# Side-chain edits in a minibinder against a PTS sugar transporter IIA subunit

A histidine, set among methionine, leucine and phenylalanine side chains, distinguished the site studied here. The target was the IIA subunit of a PTS sugar transporter from Microbacterium, or possibly one domain of it, and the binder was a helical protein of 76 residues. All structures and changes in binding described here were computed, and none was measured.

Target sequence: MTVILSPLVGVVLPLADVPDQLFAQGAMGPGVAVEPPLEIVDVVSPVEGTLLQVFPHAFVVVTDEGVGVLVHLGLDTVQLQGEGFTPYAAKGDRVAAGTPVIAYDVPAIRAAGLASVVPVVVLERSADDVSLHAAEGAEITPGTPLLSV

Starting binder: MSKKKRKFARMVIVKVHVIRGTESAEEIFEEVKDEVDEEFLKEFLKFVEKYWEVFKPEQKEKIKKLIELFIEKLSQ

Predicted complex (target, then binder):
């Protein structure tokens, strides 16, 4: 069993309620979302592992057991070309759970007219393989259990 | 990286870059081409078919080009 910790502070909401159909329909995998407060927040790795990919607006970390977690900062944020995001870590880096990966300027994303919600999904797994450990509507902090596989 | 982890990574890389990345189809292909086999292509096509109506036009164009590259690679 792999415990996936919340990568950021915020309020937990169902993945199905995310206003992006690829996330809401589970195209990227099962999971949950976290709505951050309107402030600059650090986004940390939810697991110990290796960063398979780091974009300004998203990252994928993979555990030694082969569990991949995508953390996607806001919706449609690829179009900002990195504006509002400051990376702390790079593709290929080994990270502990809780290691900062990206600084997320939530006010900047909201000022651009984009949704700030953060999908946290378990790649290449079915919904039956994943358990939610945080209640819908709960406030959550980095390092608190969010999901398990 | 083990063979199992490379097979997992190839599908993850393609899906993440197609949907959320800025890379061209050619750039994605170059990253994964040595790990593409018929099983991978079948799985990718099922994924594309299942979610086709959800993809944005620019994603659809990238997917079409990427499929062409995979088919060309495998038809050798």
């Amino acid at each position: 069993m792999t415990v996936i910790l919340s990568p950021l502070v915020g309020v937990v909401l169902p993945l199905a309620d995310v206003p992006d159909q690829l996330f809401a329909q589970g195209a990227m995998g099962p999971g949950v979302a976290v709505e951050p407060p309107l402030e600059i927040v650090d986004v940390v790795s939810p697991v110990e592992g290796t960063l398979l990919q780091v974009f300004p607006h998203a990252f994928v970390v993979v555990t030694d057991e082969g569990v991949g977690v995508l953390v996607h900062l806001g919706l449609d944020t690829v179009q900002l070309q990195g504006e509002g995001f400051t990376p702390y870590a790079a593709k290929g880096d080994r990270v502990a759970a809780g290691t900062p990966v990206i600084a997320y300027d939530v006010p900047a994303i909201r000022a651009a007219g984009l949704a700030s919600v953060v999908p946290v999904v378990v790649l290449e797994r079915s919904a039956d393989d994943v358990s939610l450990h945080a209640a819908e509507g709960a406030e959550i902090t980095p390092g608190t259990p969010l999901l398990s596989v | 990286m083990s063979k199992k982890k490379r097979k997992f990574a190839r599908m993850v890389i393609v899906k993440v870059h197609v949907i959320r990345g800025t890379e061209s189809a050619e750039e994605i292909f170059e990253e994964v081409k040595d790990e593409v086999d018929e099983e991978f292509l079948k799985e990718f096509l099922k994924f594309v078919e299942k979610y086709w109506e959800v993809f944005k036009p620019e994603q659809k164009e990238k997917i079409k080009k990427l499929i062409e590259l995979f088919i060309e690679k495998l038809s050798q």

In the starting model, binder helix 1 lay across target L52, F55 and L123 and reached that histidine, H72. Helix 3 and the following loop met target Q21, L22 and A27. Each mutant was built from and compared with the best design so far, called the reference, which was initially the starting binder. All edits were in the binder.

## K15Y

Binder K15, in helix 1, packed against target E124 and formed a salt bridge with it. The tyrosine mutant's predicted affinity sank below that of the reference. Y15 only grazed target M28, and binder K5 lost its hydrogen bond to the backbone of target D64. A neutral ring probably could not replace the charge pairing.

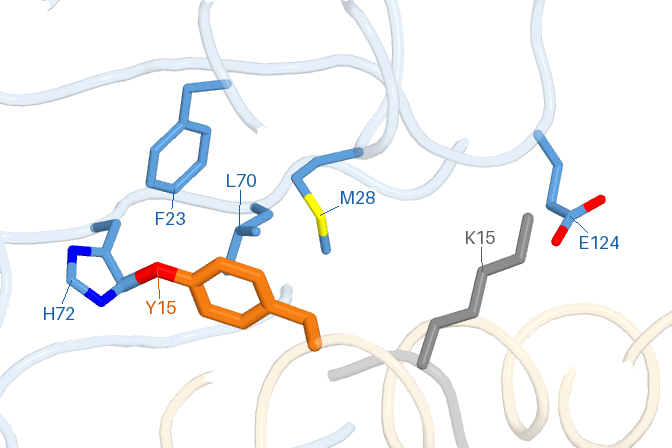
K15Y, with the old side chain in gray, the new one in orange, and target residues including M28 and E124 in blue. The close-ups each come from a single predicted structure, whose polar contacts are dashed; the text goes by what most predictions agree on, which may be fewer bonds.

## F55L

Binder F55, in the loop after helix 3, rested on target L22. With leucine in place, the target was predicted to be engaged about as well as before. L55 kept that contact, suggesting that an aromatic ring was dispensable, although binder K15 stopped packing on target E124.

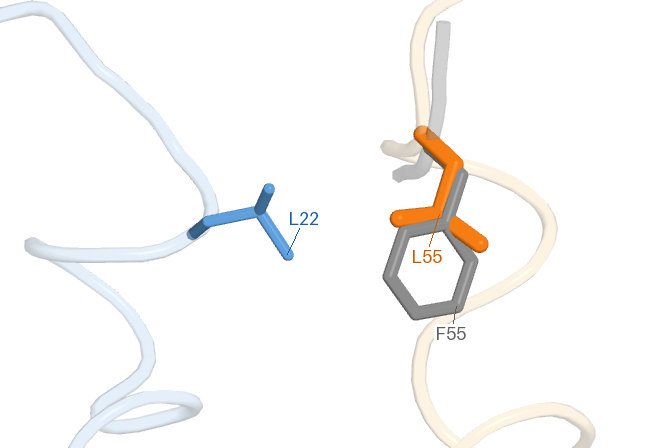
F55L beside target L22.

## E23K

Binder E23, in the loop after helix 1, lightly brushed target F55. Reversing its charge was computed to be neutral for binding. K23 found no stable partner, and binder V16 lost contact with target V60. The position seemed too peripheral for its charge to matter.

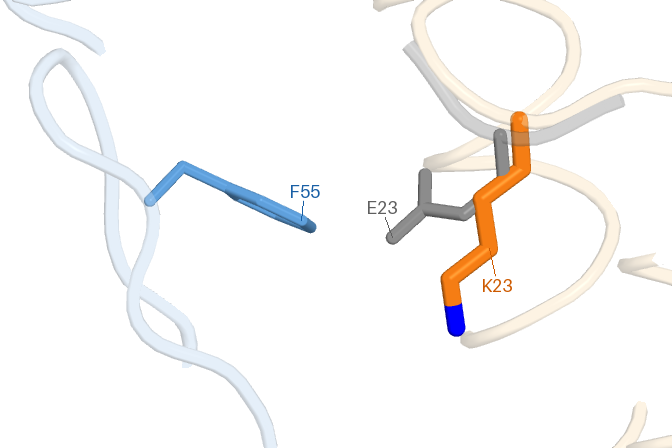
E23K beside target F55.

## F8W

Binder F8, in helix 1, lay against target E124. Predicted binding after the change to tryptophan was essentially the same. The larger ring also reached target V62 and G68, but covering this extra surface brought no evident benefit.

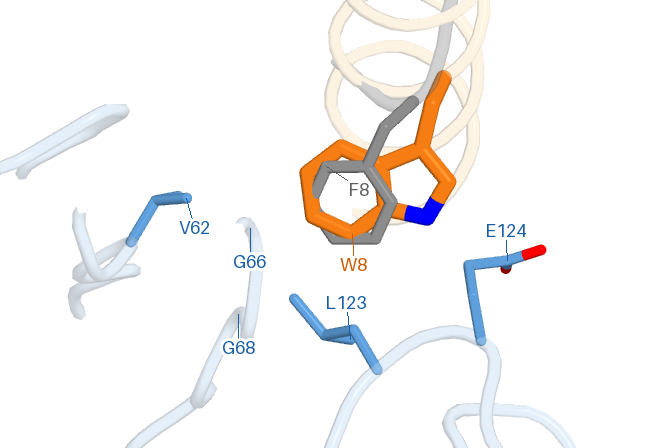
F8W with target V62, G68 and E124.

## F55I

The binder phenylalanine resting on target L22 was next replaced by isoleucine. In the prediction, binding held steady. I55 hardly reached the leucine, and binder K15 again stopped packing on target E124. Close packing from this loop position therefore appeared to contribute little.

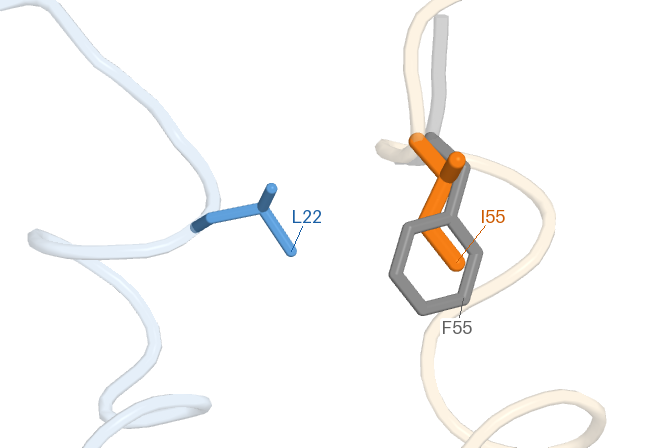
F55I beside target L22.

## K56H

Binder K56, in the same loop, formed a salt bridge with target D76. The histidine mutant's expected affinity stayed level with the reference. H56 made no persistent contact, and the packing of binder K15 on target E124 lapsed. Salt bridges exposed to water often contribute little, which may have applied here.

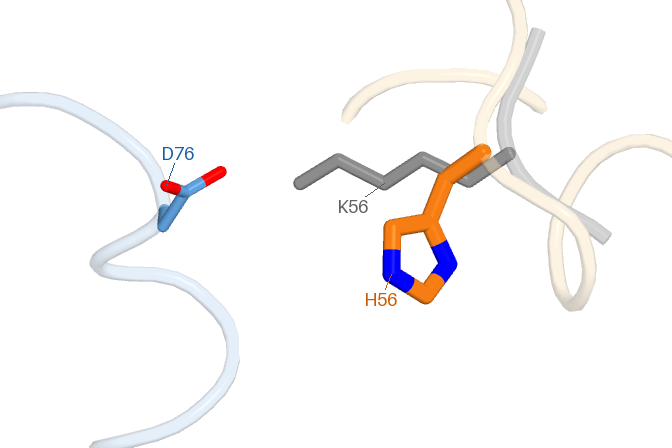
K56H beside target D76.

## E31S

Binder E31, in helix 2, paired with target K91. With serine there, the modelled target was engaged as well as by the reference. S31 had no lasting contact, and binder K15 no longer packed on target E124. This salt bridge also seemed expendable.

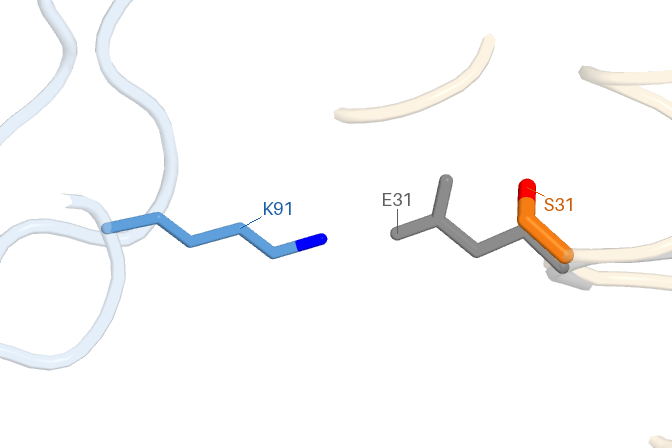
E31S beside target K91.

## K15M

Methionine replaced the binder lysine paired with target E124, keeping a long chain without the charge. The edit was predicted to hinder binding. M15 had no stable contact, and helix 1 rearranged its interactions: V12 left target L52, V16 exchanged target V60 for L70, and A9 gained a backbone hydrogen bond to target E124. Binder K5 lost target D64 and approached the like-charged R125. Together with K15Y, this suggested that the salt bridge helped position the helix.

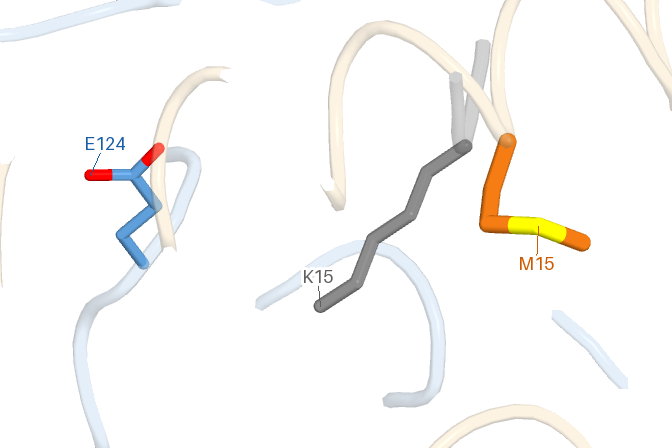
K15M beside target E124.

## V16L

Binder V16, in helix 1, packed on target F55 and V60. Computed binding after the change to leucine was about the same. L16 kept target F55 and traded V60 for Q53 and L70, while binder K15 ceased packing on target E124. This hydrophobic surface apparently accommodated either size.

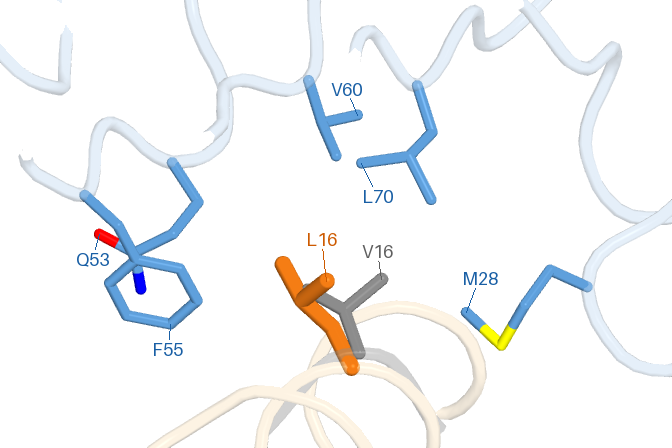
V16L with target Q53, F55, V60 and L70.

## R20I

Binder R20, at the end of helix 1, formed a salt bridge with target D20, packed on target F23 and H72, and made a backbone hydrogen bond to target H57. With isoleucine, predicted binding improved greatly, and the mutant became the reference. I20 gave up the salt bridge but kept the hydrogen bond and packed on target F55, H57, L70 and H72. A compact hydrophobic group probably suited this ring-lined hollow better than a charge that was costly to remove from water.

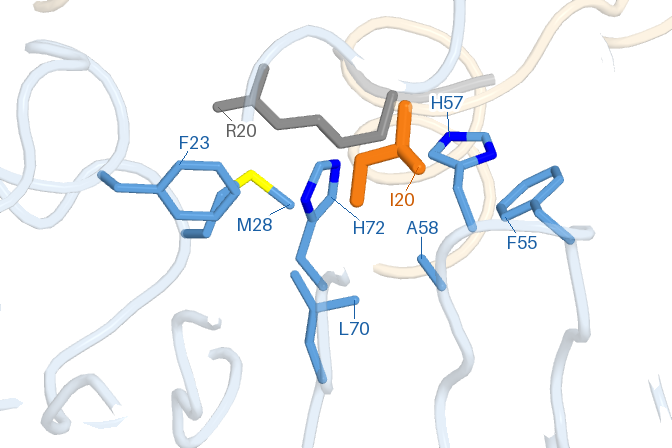
R20I with target F23, F55, H57, L70 and H72.

## Y51M

Binder Y51, in helix 3, lay on target A27. The methionine mutant's predicted affinity fell below that of the R20I reference. M51 still touched the alanine, so the contacts did not explain the loss, though a flexible chain may have covered this loop less well than a flat ring.

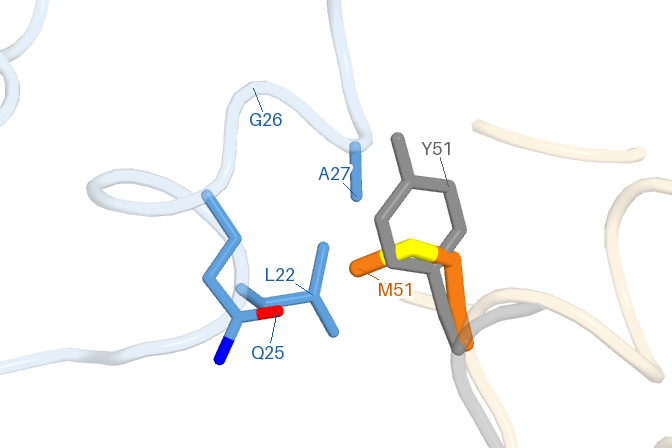
Y51M with target G26 and A27.

## Y51V

The same binder tyrosine over target A27 was then changed to valine. The target was predicted to be engaged far worse than by the reference. V51 kept that contact and binder A9 gained target L52, but binder I20 lost target H57 and L70, and binder F8 lost target L123. A short, branched residue perhaps gave too little support to keep helix 1 seated.

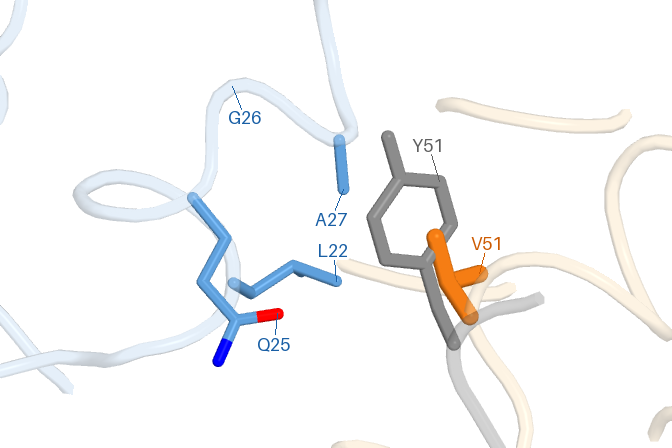
Y51V with target G26 and A27.

## I19N

Binder I19, late in helix 1, packed on target L22 and M28. Asparagine was computed to hinder binding severely. The binder adopted a different pose, with N19 against target F55. A polar amide was probably ill suited to burial between leucine and methionine.

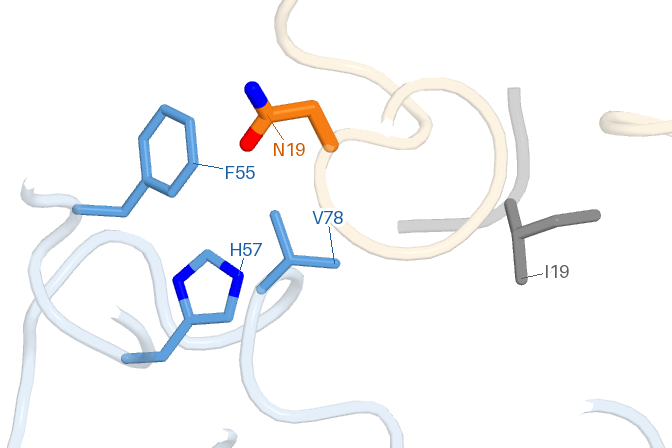
I19N with target F55, H57 and V78, the old binder laid onto the new pose.

## T22A

Binder T22, in the loop after helix 1, only skimmed target V78. Predicted binding with alanine was stronger, and the edit was carried forward with R20I. A22 touched the valine just as lightly, and binder F8 lost contact with target G68. The contacts did not account for the gain, which may have reflected the loop's conformational preferences.

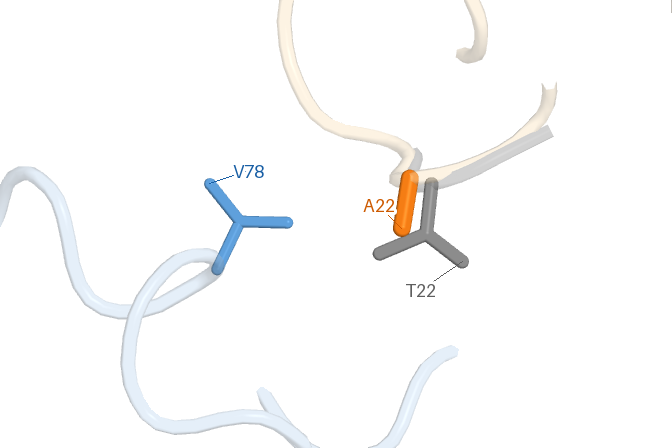
T22A beside target V78.

## A22D

The new binder alanine, at the edge of target V78, was changed to aspartate. Modelled binding held steady, and alanine was retained. D22 packed on the valine, binder F8 regained target G68, and binder E43 was no longer near the like-charged target E124. Since alanine and aspartate fared alike, lacking threonine's branching may have mattered more than polarity.

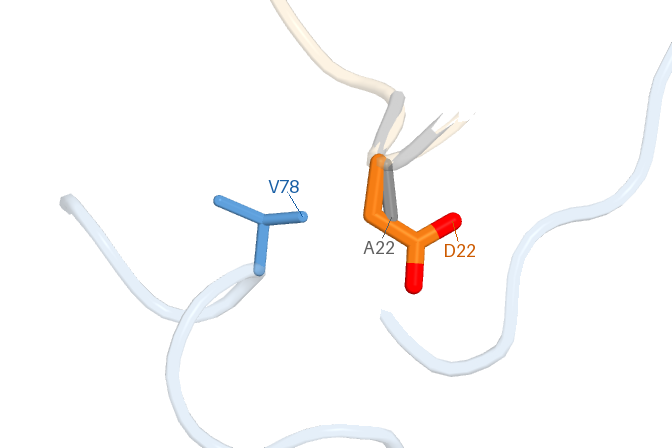
A22D beside target V78.

## I19V

Valine shortened the binder isoleucine that rested on target L22 and M28. The mutant's predicted affinity stayed level with the R20I+T22A reference. V19 kept only the methionine, while binder H17 stopped packing on target Q53 and binder I20 left target H57 and L70. A smaller nonpolar residue thus seemed tolerable.

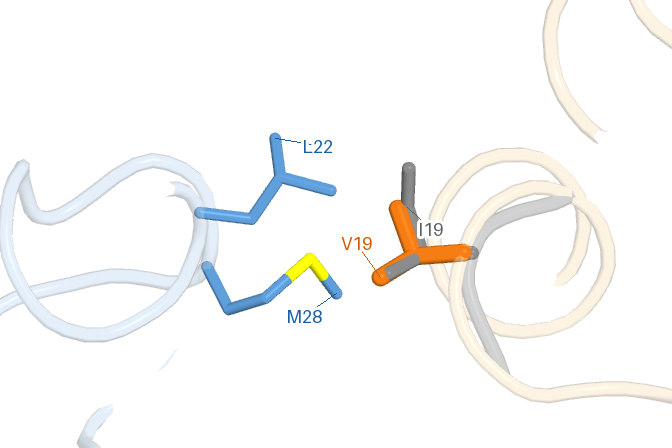
I19V with target L22 and M28.

## I19A

Binder I19, against target L22 and M28, was then cut back to alanine. The target was predicted to be engaged better, and the mutant became the reference. A19 still touched both residues. Binder V16 gained target M28, binder A9 gained target L52, and binder Y51 formed a hydrogen bond to the backbone of target G26. Binder H17 and I20 stopped packing on target Q53 and H57, respectively, and binder K56 lost a salt bridge to target D20. Alanine, nonpolar like valine but unbranched and helix-favoring, may have let the binder settle closer.

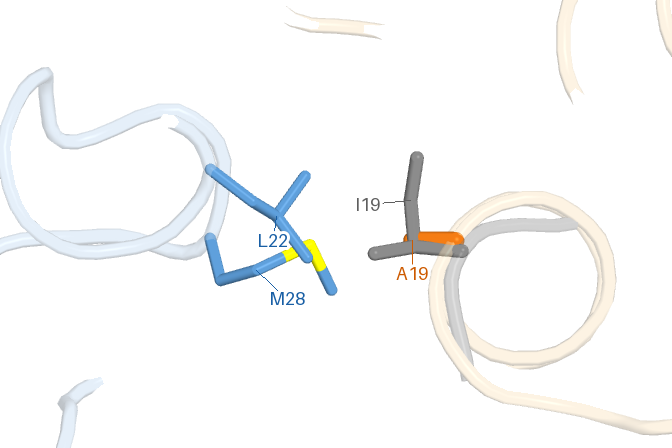
I19A with target L22 and M28.

## M11I

Binder M11, in helix 1, made only glancing contact with target E124. Isoleucine was predicted to hinder binding, and methionine was kept. I11 remained just as marginal, while binder A9 lost target L52 and binder V16 gained target V60. The contacts gave no clear cause, although branching near the backbone may have disturbed the helix.

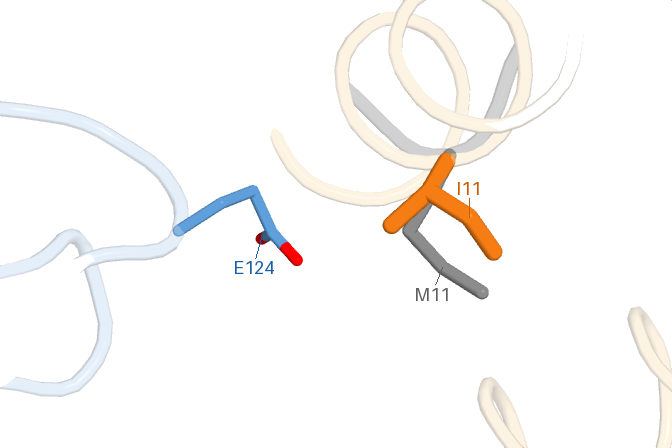
M11I beside target E124.

## F8K

In the reference, binder F8 packed on target V62, G68 and E124. Expected binding with lysine was about the same, and the edit was not adopted. K8 lost this packing and lay near the like-charged target R125. Binder V12 moved from target L123 to E124, V16 gained target V60, and A9 and K15 stopped packing on target L52 and E124, respectively. As with tryptophan, the position appeared permissive.

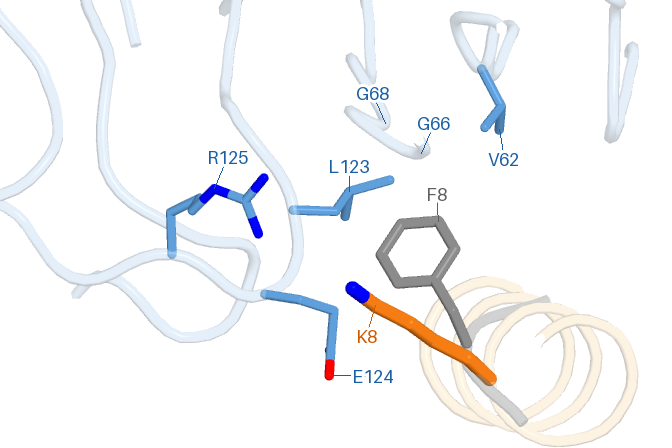
F8K with target V62, G68, E124 and R125.

## The final design and the preferences of the site

The best design was I19A+R20I+T22A. It was predicted to bind far better than the starting binder, with a confidently modelled interface.

Final binder: MSKKKRKFARMVIVKVHVAIGAESAEEIFEEVKDEVDEEFLKEFLKFVEKYWEVFKPEQKEKIKKLIELFIEKLSQ

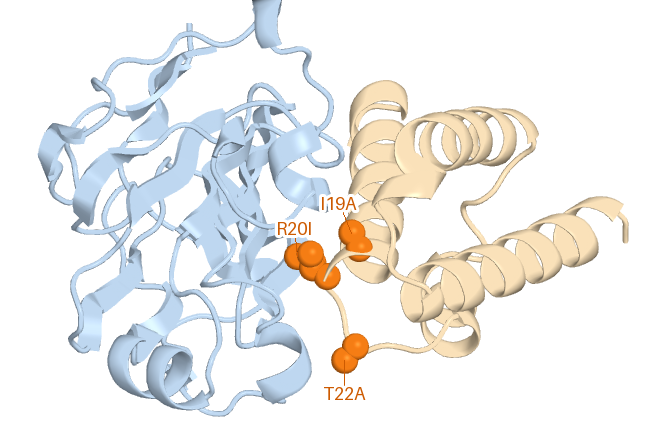
The final complex, with the target in pale blue, the binder in pale orange and the side chains that differ from the start as orange spheres.

The predictions favored an interface built around the end of binder helix 1: hydrophobic isoleucine at position 20 against target F55, L70 and H72, and a small nonpolar residue at 19 against target L22 and M28. Valine or leucine served at 16, and alanine or aspartate was preferred to threonine at 22. On either side, the predictions favored tyrosine at binder position 51, over target G26 and A27, and lysine at 15, paired with target E124. Binder A9, V12 and I13 covered target L52 but were not tested.

Binder positions 8, 23, 31, 55 and 56 tolerated the edits tried, so extra contacts or outlying salt bridges were poor guides to predicted binding. The changes to avoid, by these computations, were a polar residue at 19, a return to arginine at 20, loss of the ring at 51 or the charge at 15, and isoleucine at 11.